The target is a glutaredoxin from Micrococcales.

Target sequence: MGDVHPVDPSETAPGAAPRAPGAPVPARVVLYGRAGCHLCDEARELVRRVCAESGDGWREVDVDEPGAPPLANGEAVLDAYGELVPVVEVDGVRQGYWRIDADRVRTALAAGAPTS

Starting minibinder sequence: MSEAELELLSDDQIDEFIYLFVENVITPRYDAGNAKNAAGASAAEIEAEQERMAEKIMRVRRRRRARRAA

Computed backbone of the complex, before any changes:
Amino acid sequence: MGDVHPVDPSETAPGAAPRAPGAPVPARVVLYGRAGCHLCDEARELVRRVCAESGDGWREVDVDEPGAPPLANGEAVLDAYGELVPVVEVDGVRQGYWRIDADRVRTALAAGAPTS
Amino acid sequence: MSEAELELLSDDQIDEFIYLFVENVITPRYDAGNAKNAAGASAAEIEAEQERMAEKIMRVRRRRRARRAA
């Protein structure tokens, strides 16, 4: 038994991909977290609920996982966010860290996203 | 909690401190600040206080990594 990672996500949220399975919906919300982090668990439940209500996609990045792409400014995820997890971004814009405000996430999602 | 005080804590104790800081200082202030009769001024102050704490912790841990690598 390896790491204490989230359990096998064979059960994904229904309705995440209602149309073409070969054209995945971009994840507008990114949660940066790490295993064994109680604040990250709370943020994950919050993001899951908000995104299920809005119909937007989300994904999670483990800051300790090798090969994570760097942030837009070129910083490695671990160096920038390793002490700040959980961090939530909407459309590449940080909405908060440590304690996540659901209203801010909903407001950012309601503003819509340009395709980029 | 000052940067000097954080230097006295182990990495595990800092992780516990972050959790307690969020639960006992940050979260109650956000819950109170969401009431509009609080004028909303506390949100910016909460964010600034949280950011100052995060920067201190990042400096402490970066110094520890640099000393272990030396």

Every structure and binding effect described here is a computed prediction, and nothing has been measured.

Q: What does N34R, in helix 2 of the binder, do?

A: Predicted affinity stays about level. N34 has no lasting contact with the target, whereas the arginine forms a salt bridge with target D101. It also comes near the like charge of target R99, and binder R65 loses its salt bridge to target E83, so the effects may cancel. The starting sequence remains the working design, on which the next step builds.

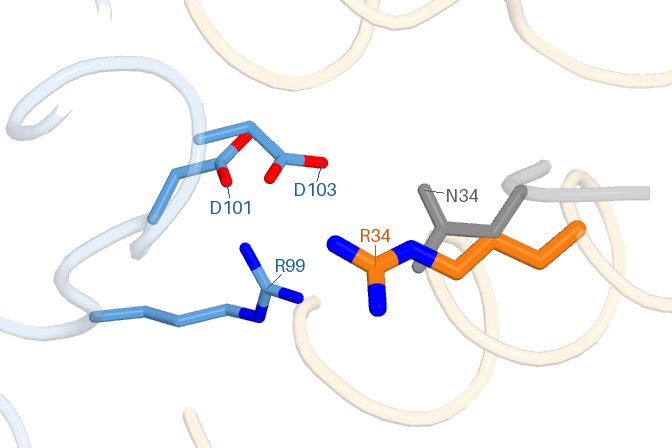
N34R near target R99, D101 and D103, with the old binder laid onto the new pose, the old side chain gray, the new one orange and target residues blue. In every panel, a dashed line is a polar contact in that particular model; the description keeps to bonds found in a majority of the models.

Q: How does the binder respond to I18V in helix 2?

A: Predicted binding is essentially unchanged. Isoleucine rests against target W98, and valine, one carbon smaller, still reaches it, which may be why the trim is tolerated. The working design keeps I18.

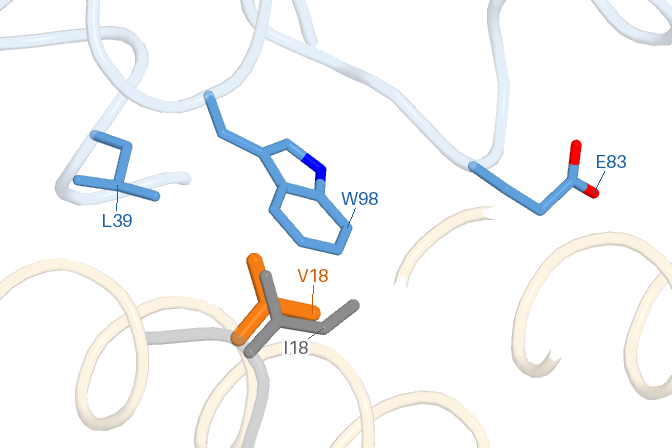
I18V with target L39, E83 and W98.

Q: What happens with A54I in helix 3?

A: Predicted affinity falls. The alanine's methyl group lies against target Y97 and W98. Isoleucine keeps those neighbours and also touches target E83 and L84, but more contact need not mean a better fit: a branched side chain probably crowds a spot where the helix runs close to the target. A54 stays.

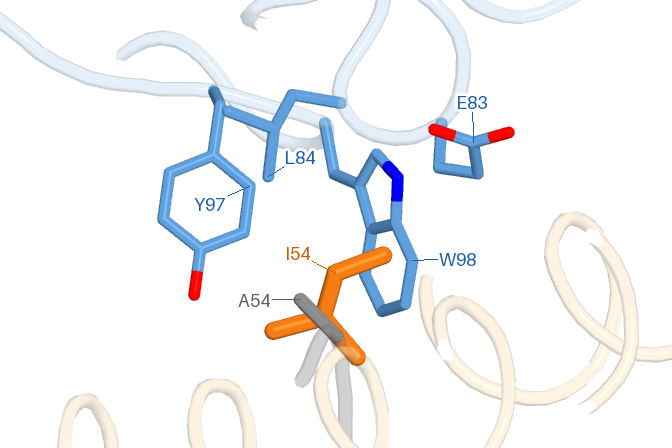
A54I among target E83, L84, Y97 and W98.

Q: What comes of D12E/I57V, in helices 2 and 3 respectively?

A: The pair leaves predicted affinity about where it was. Binder position 12 makes no regular contact with either acidic side chain. I57 leans on target W98, while the shorter valine gives up that contact and only grazes target E83, apparently at little cost in this setting. Neither substitution is carried forward.

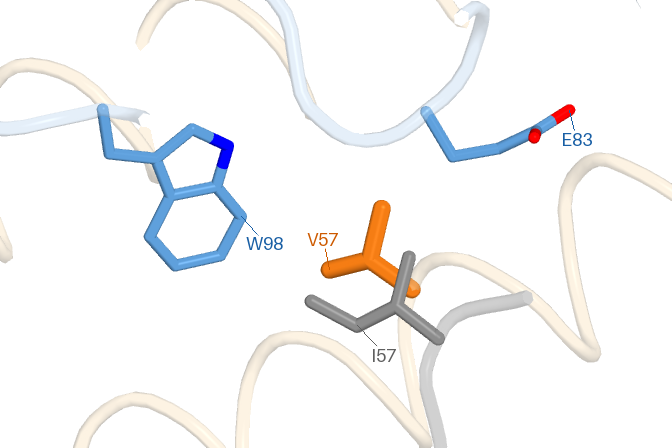
I57V with target E83 and W98.

Q: How does Q50F/A54Y, which puts two aromatic rings on helix 3, fare?

A: Predicted affinity falls sharply. Before the change, binder Q50 hydrogen bonds to the backbone of target Y97, and both Q50 and A54 fit against target Y97 and W98. Afterward, the binder cannot be placed reliably on the target. Phenylalanine cannot make that hydrogen bond and tyrosine may be too large for position 54, but this step does not separate the two effects. Both substitutions are dropped.

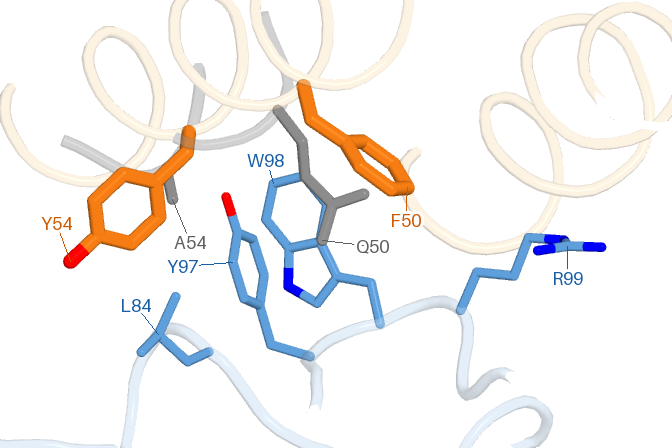
Q50F/A54Y with target L84, Y97, W98 and R99.

Q: What is the effect of Y19F in helix 2?

A: There is little change in predicted binding. Either ring lies against target H38 and L39, which suggests that the tyrosine's hydroxyl contributes little here. The working design retains Y19.

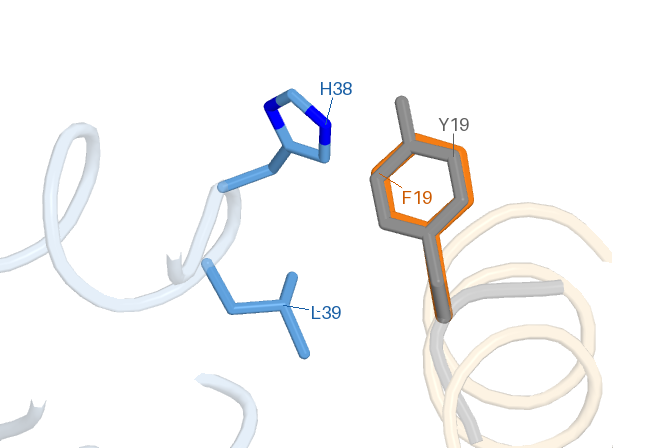
Y19F beside target H38 and L39.

Q: Where does I18L, in helix 2, leave the binder?

A: It is predicted to diminish binding. Leucine contacts target W98 just as isoleucine does, so the contacts alone do not explain the loss. Since valine is tolerated and, like isoleucine, branches next to the backbone, the shape of the side chain may matter more than its size. I18 is kept.

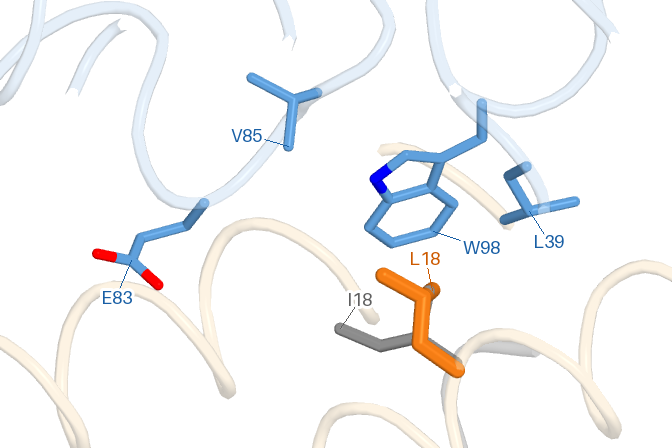
I18L with target L39, E83, V85 and W98.

Q: What follows from E51Q/R65V, both in helix 3?

A: Predicted affinity holds roughly steady. The backbone of binder position 51 hydrogen bonds to target Y97 before and after, and glutamine adds a further hydrogen bond to that residue. Meanwhile, valine at 65 forfeits the arginine's salt bridge with target E83 and finds no other partner. A gain may offset a loss, or both may be minor. The working design takes neither.

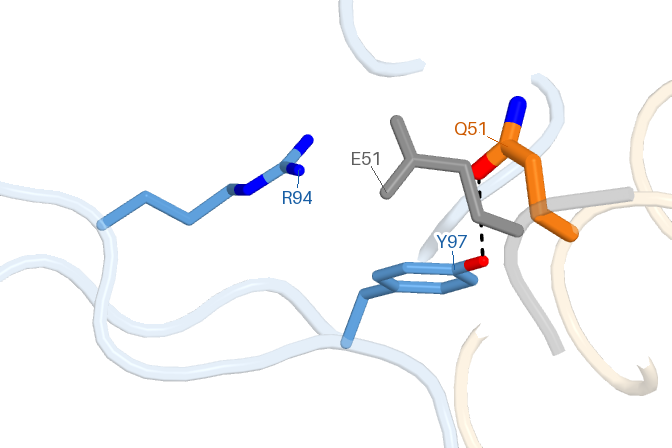
E51Q near target R94 and Y97.

Q: How does Y30F, in helix 2, turn out?

A: The predicted effect on binding is negligible. Tyrosine and phenylalanine both lie against target R99. An aromatic face suits arginine's long chain and flat charged tip, and the hydroxyl appears dispensable. Y30 remains.

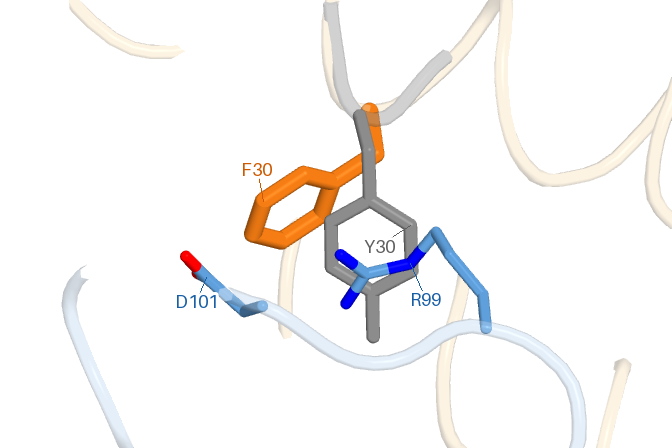
Y30F with target R99 and D101.

Q: What does V22I do in helix 2?

A: Predicted affinity hardly moves. Valine touches target L39, W98 and R99, while isoleucine touches only L39 and W98. Keeping the two hydrophobic partners seems to be enough, and the extra carbon brings no evident benefit. V22 stays in place.

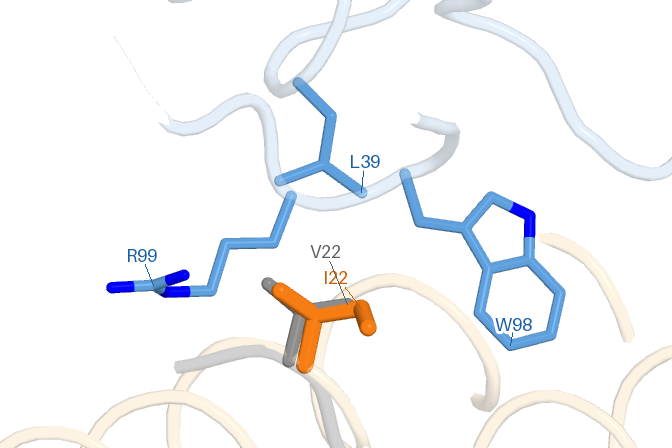
V22I among target L39, W98 and R99.

Q: What happens with R61M in helix 3?

A: Predicted affinity rises sharply. The arginine lies against target E83 and forms a salt bridge with it. Methionine gives up the charge pairing but keeps the contact, and binder I57 now settles against E83 too.

An exposed salt bridge can be worth little, because both charges already interact well with water. A flexible, nonpolar side chain may fit the carbon stem of E83 better and let the helix sit more snugly. R61M enters the working design.

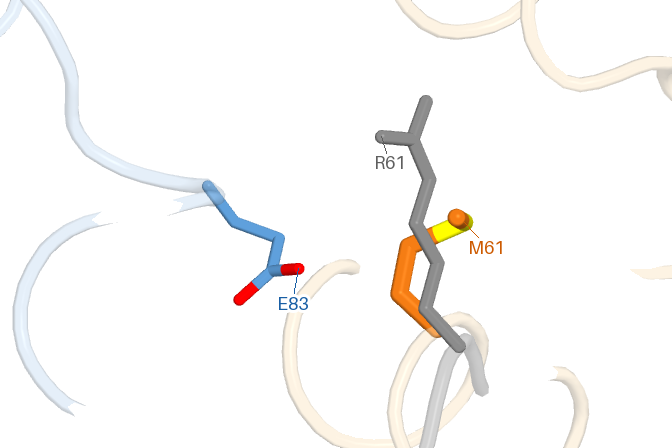
R61M beside target E83.

Q: How does the new working design respond to I26A in helix 2?

A: The substitution is predicted to diminish binding. Position 26 only brushes target R99 with either side chain, but the contacts around it shift. Binder Y30 loses its hold on R99, while binder V22 gains a contact, E23 a salt bridge and T27 a hydrogen bond with that arginine. I26 may therefore act indirectly, supporting an arrangement that the new contacts cannot make up for. It is retained.

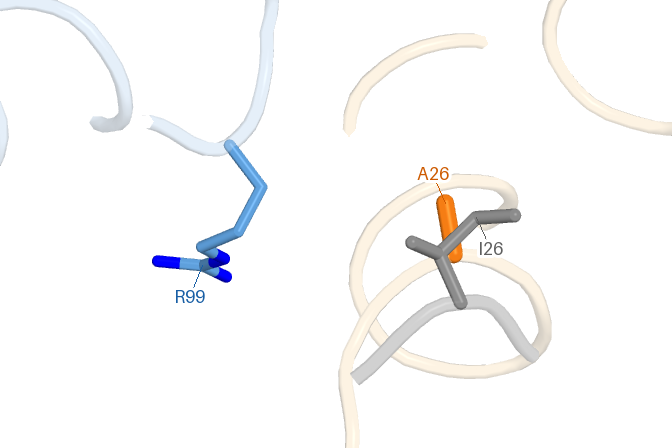
I26A near target R99.

Q: What comes of E23R/M61R, which places an arginine on each of helices 2 and 3?

A: Predicted affinity falls. Binder E23 sits near the like charge of target E42, and arginine removes that pairing without gaining a stable contact. At 61, the restored arginine still touches target E83 but lies near another positive charge, target R34. Given the result of R61M alone, losing the methionine is the likely cause, and the effect of E23R by itself is unknown. Neither is adopted.

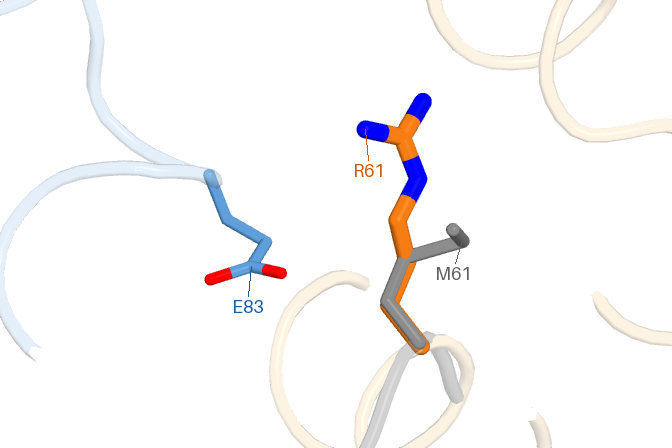
M61R beside target E83.

Q: What is the effect of E51V in helix 3?

A: Binding is predicted to diminish. In the working design E51 merely skims target Y97, whereas valine makes fuller contact with it. Binder Q50 no longer rests against Y97 and gains a hydrogen bond to the backbone of target R99. Binder I57 shifts from target E83 to L84, and binder R62 gains a salt bridge with target E75. The new nonpolar contact may draw the helix out of a better position. E51 stays.

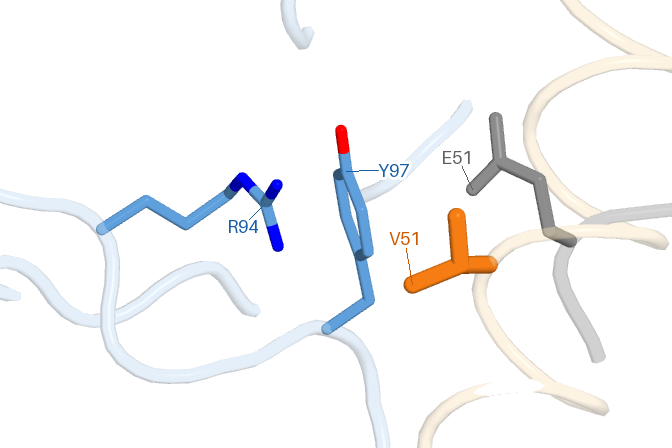
E51V near target R94 and Y97.

Q: How does Y30D, in helix 2, fare?

A: Predicted affinity falls with this step. An aspartate might seem a natural partner for target R99, but it makes no lasting contact, and the tyrosine's contact with R99 is gone. The short side chain probably lacks the reach and surface of a ring. The working design keeps Y30.

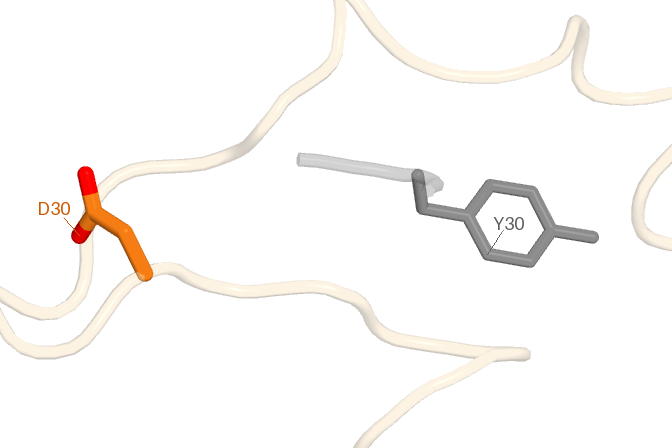
Y30D, with the old binder laid onto the new pose and no target residue near enough to be drawn.

Q: What does Y30F do now that the working design carries M61?

A: Predicted binding is again about the same. Phenylalanine preserves the contact between helix 2 and target R99. Set beside Y30D, this points to the ring as the useful part of the residue. The substitution is not taken up.

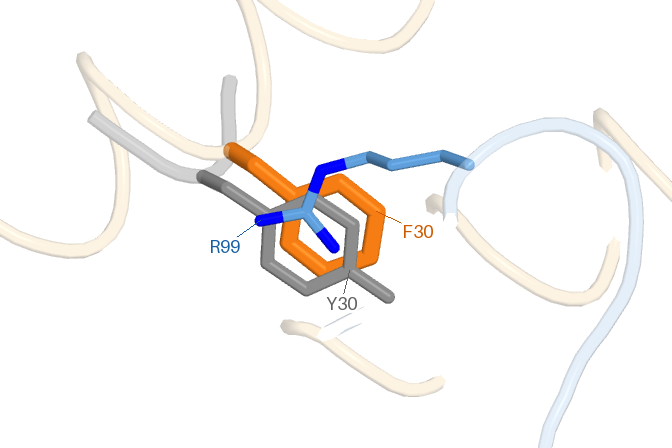
Y30F beside target R99.

Q: Where does I57V/M61R, in helix 3, leave the binder?

A: Predicted affinity falls steeply. I57 spans target E83 and W98, while valine reaches only E83. Arginine at 61 keeps the contact with E83 but again approaches the positive charge of target R34. Because I57V made little difference alongside D12E when position 61 was already arginine, much of this loss probably comes from undoing R61M. I57 and M61 both stay.

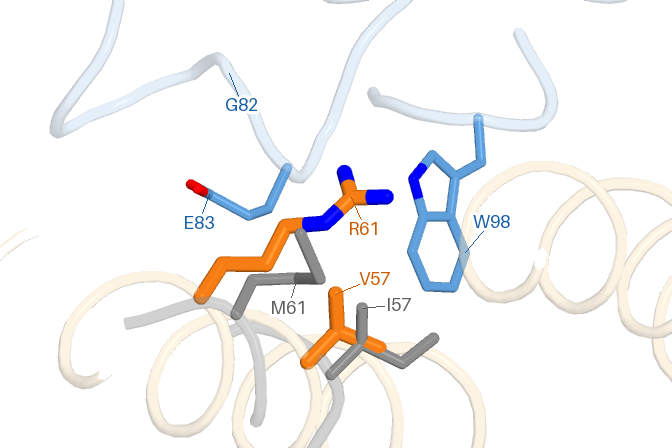
I57V/M61R with target G82, E83 and W98.

Q: What follows from S2D/L20E, in the binder's N-terminal loop and helix 2 respectively?

A: Predicted affinity is much as before. Neither position engages the target consistently, before or after. Elsewhere, binder R62 gains a salt bridge with target E75 and a hydrogen bond to the backbone of target D79, without evident benefit. The pair is set aside.

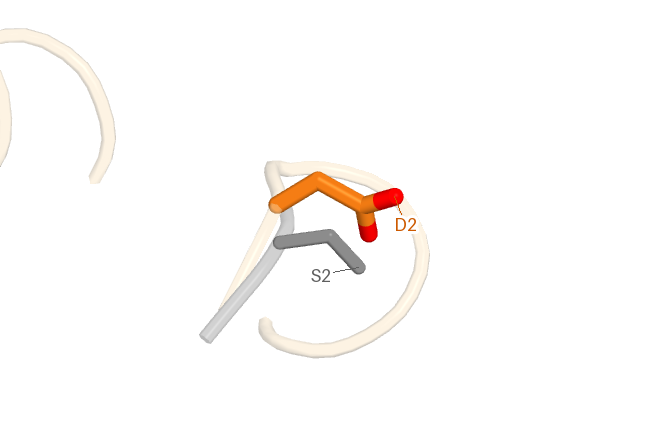
S2D, with no target residue near enough to be drawn.

Q: How does R29K/G33V, in helix 2, turn out?

A: The pair is predicted to boost binding. Neither position has a lasting target contact in either version, and binder E47 loses its salt bridge with target R104, so the contacts do not explain the gain. Replacing a flexible glycine might steady the helix, but neither substitution is tested alone. Both join the working design.

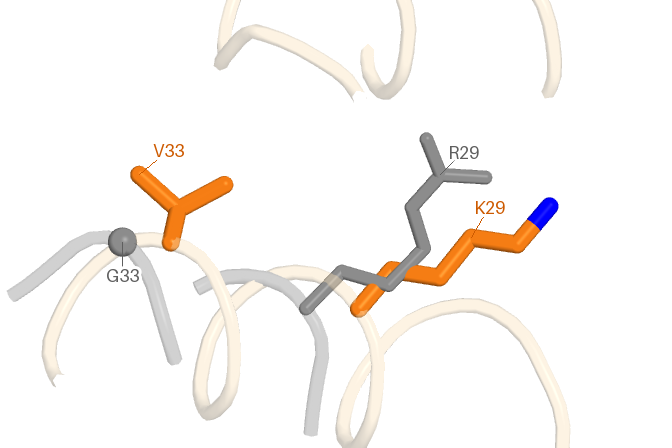
R29K/G33V, with no target residue near enough to be drawn.

The best design overall carries R29K/G33V/R61M. Its predicted binding is far better than that of the starting design, and its interface is modelled with confidence.

Final sequence: MSEAELELLSDDQIDEFIYLFVENVITPKYDAVNAKNAAGASAAEIEAEQERMAEKIMRVMRRRRARRAA

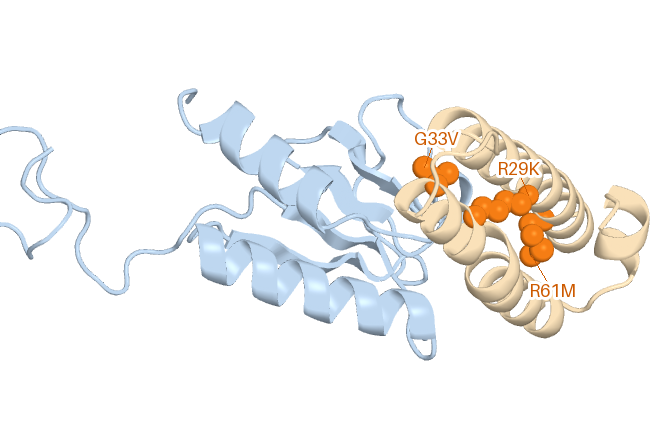
The whole final complex, with the target pale blue, the binder pale orange and the side chains that differ from the start shown as orange spheres.

The predictions favor a binder that surrounds target W98 with closely fitted, mostly nonpolar side chains: I18, F21 and V22 from helix 2, and Q50, A54 and I57 from helix 3. Isoleucine or valine suits binder positions 18 and 22. Position 54 does best as a small residue, and Q50 supplies a hydrogen bond to the backbone of target Y97. An aromatic ring, with or without a hydroxyl, serves at binder position 19 against target H38 and L39, and at 30 against target R99. The clearest preference is for methionine over arginine at binder position 61, beside target E83. Binder K29 and V33 are favored as a pair, though neither is in regular contact with the target.

The predictions argue against bulk at binder position 54, paired aromatics at 50 and 54, leucine at 18, alanine at 26, aspartate at 30 and valine at 51. Binder R62 and R65 form salt bridges with the target's acidic E75, D79 and E83 in the final model, but gaining a salt bridge is a poor guide to predicted affinity here, and both improving steps give one up. On this surface, the fit of a side chain appears to count for more than pairing every available charge.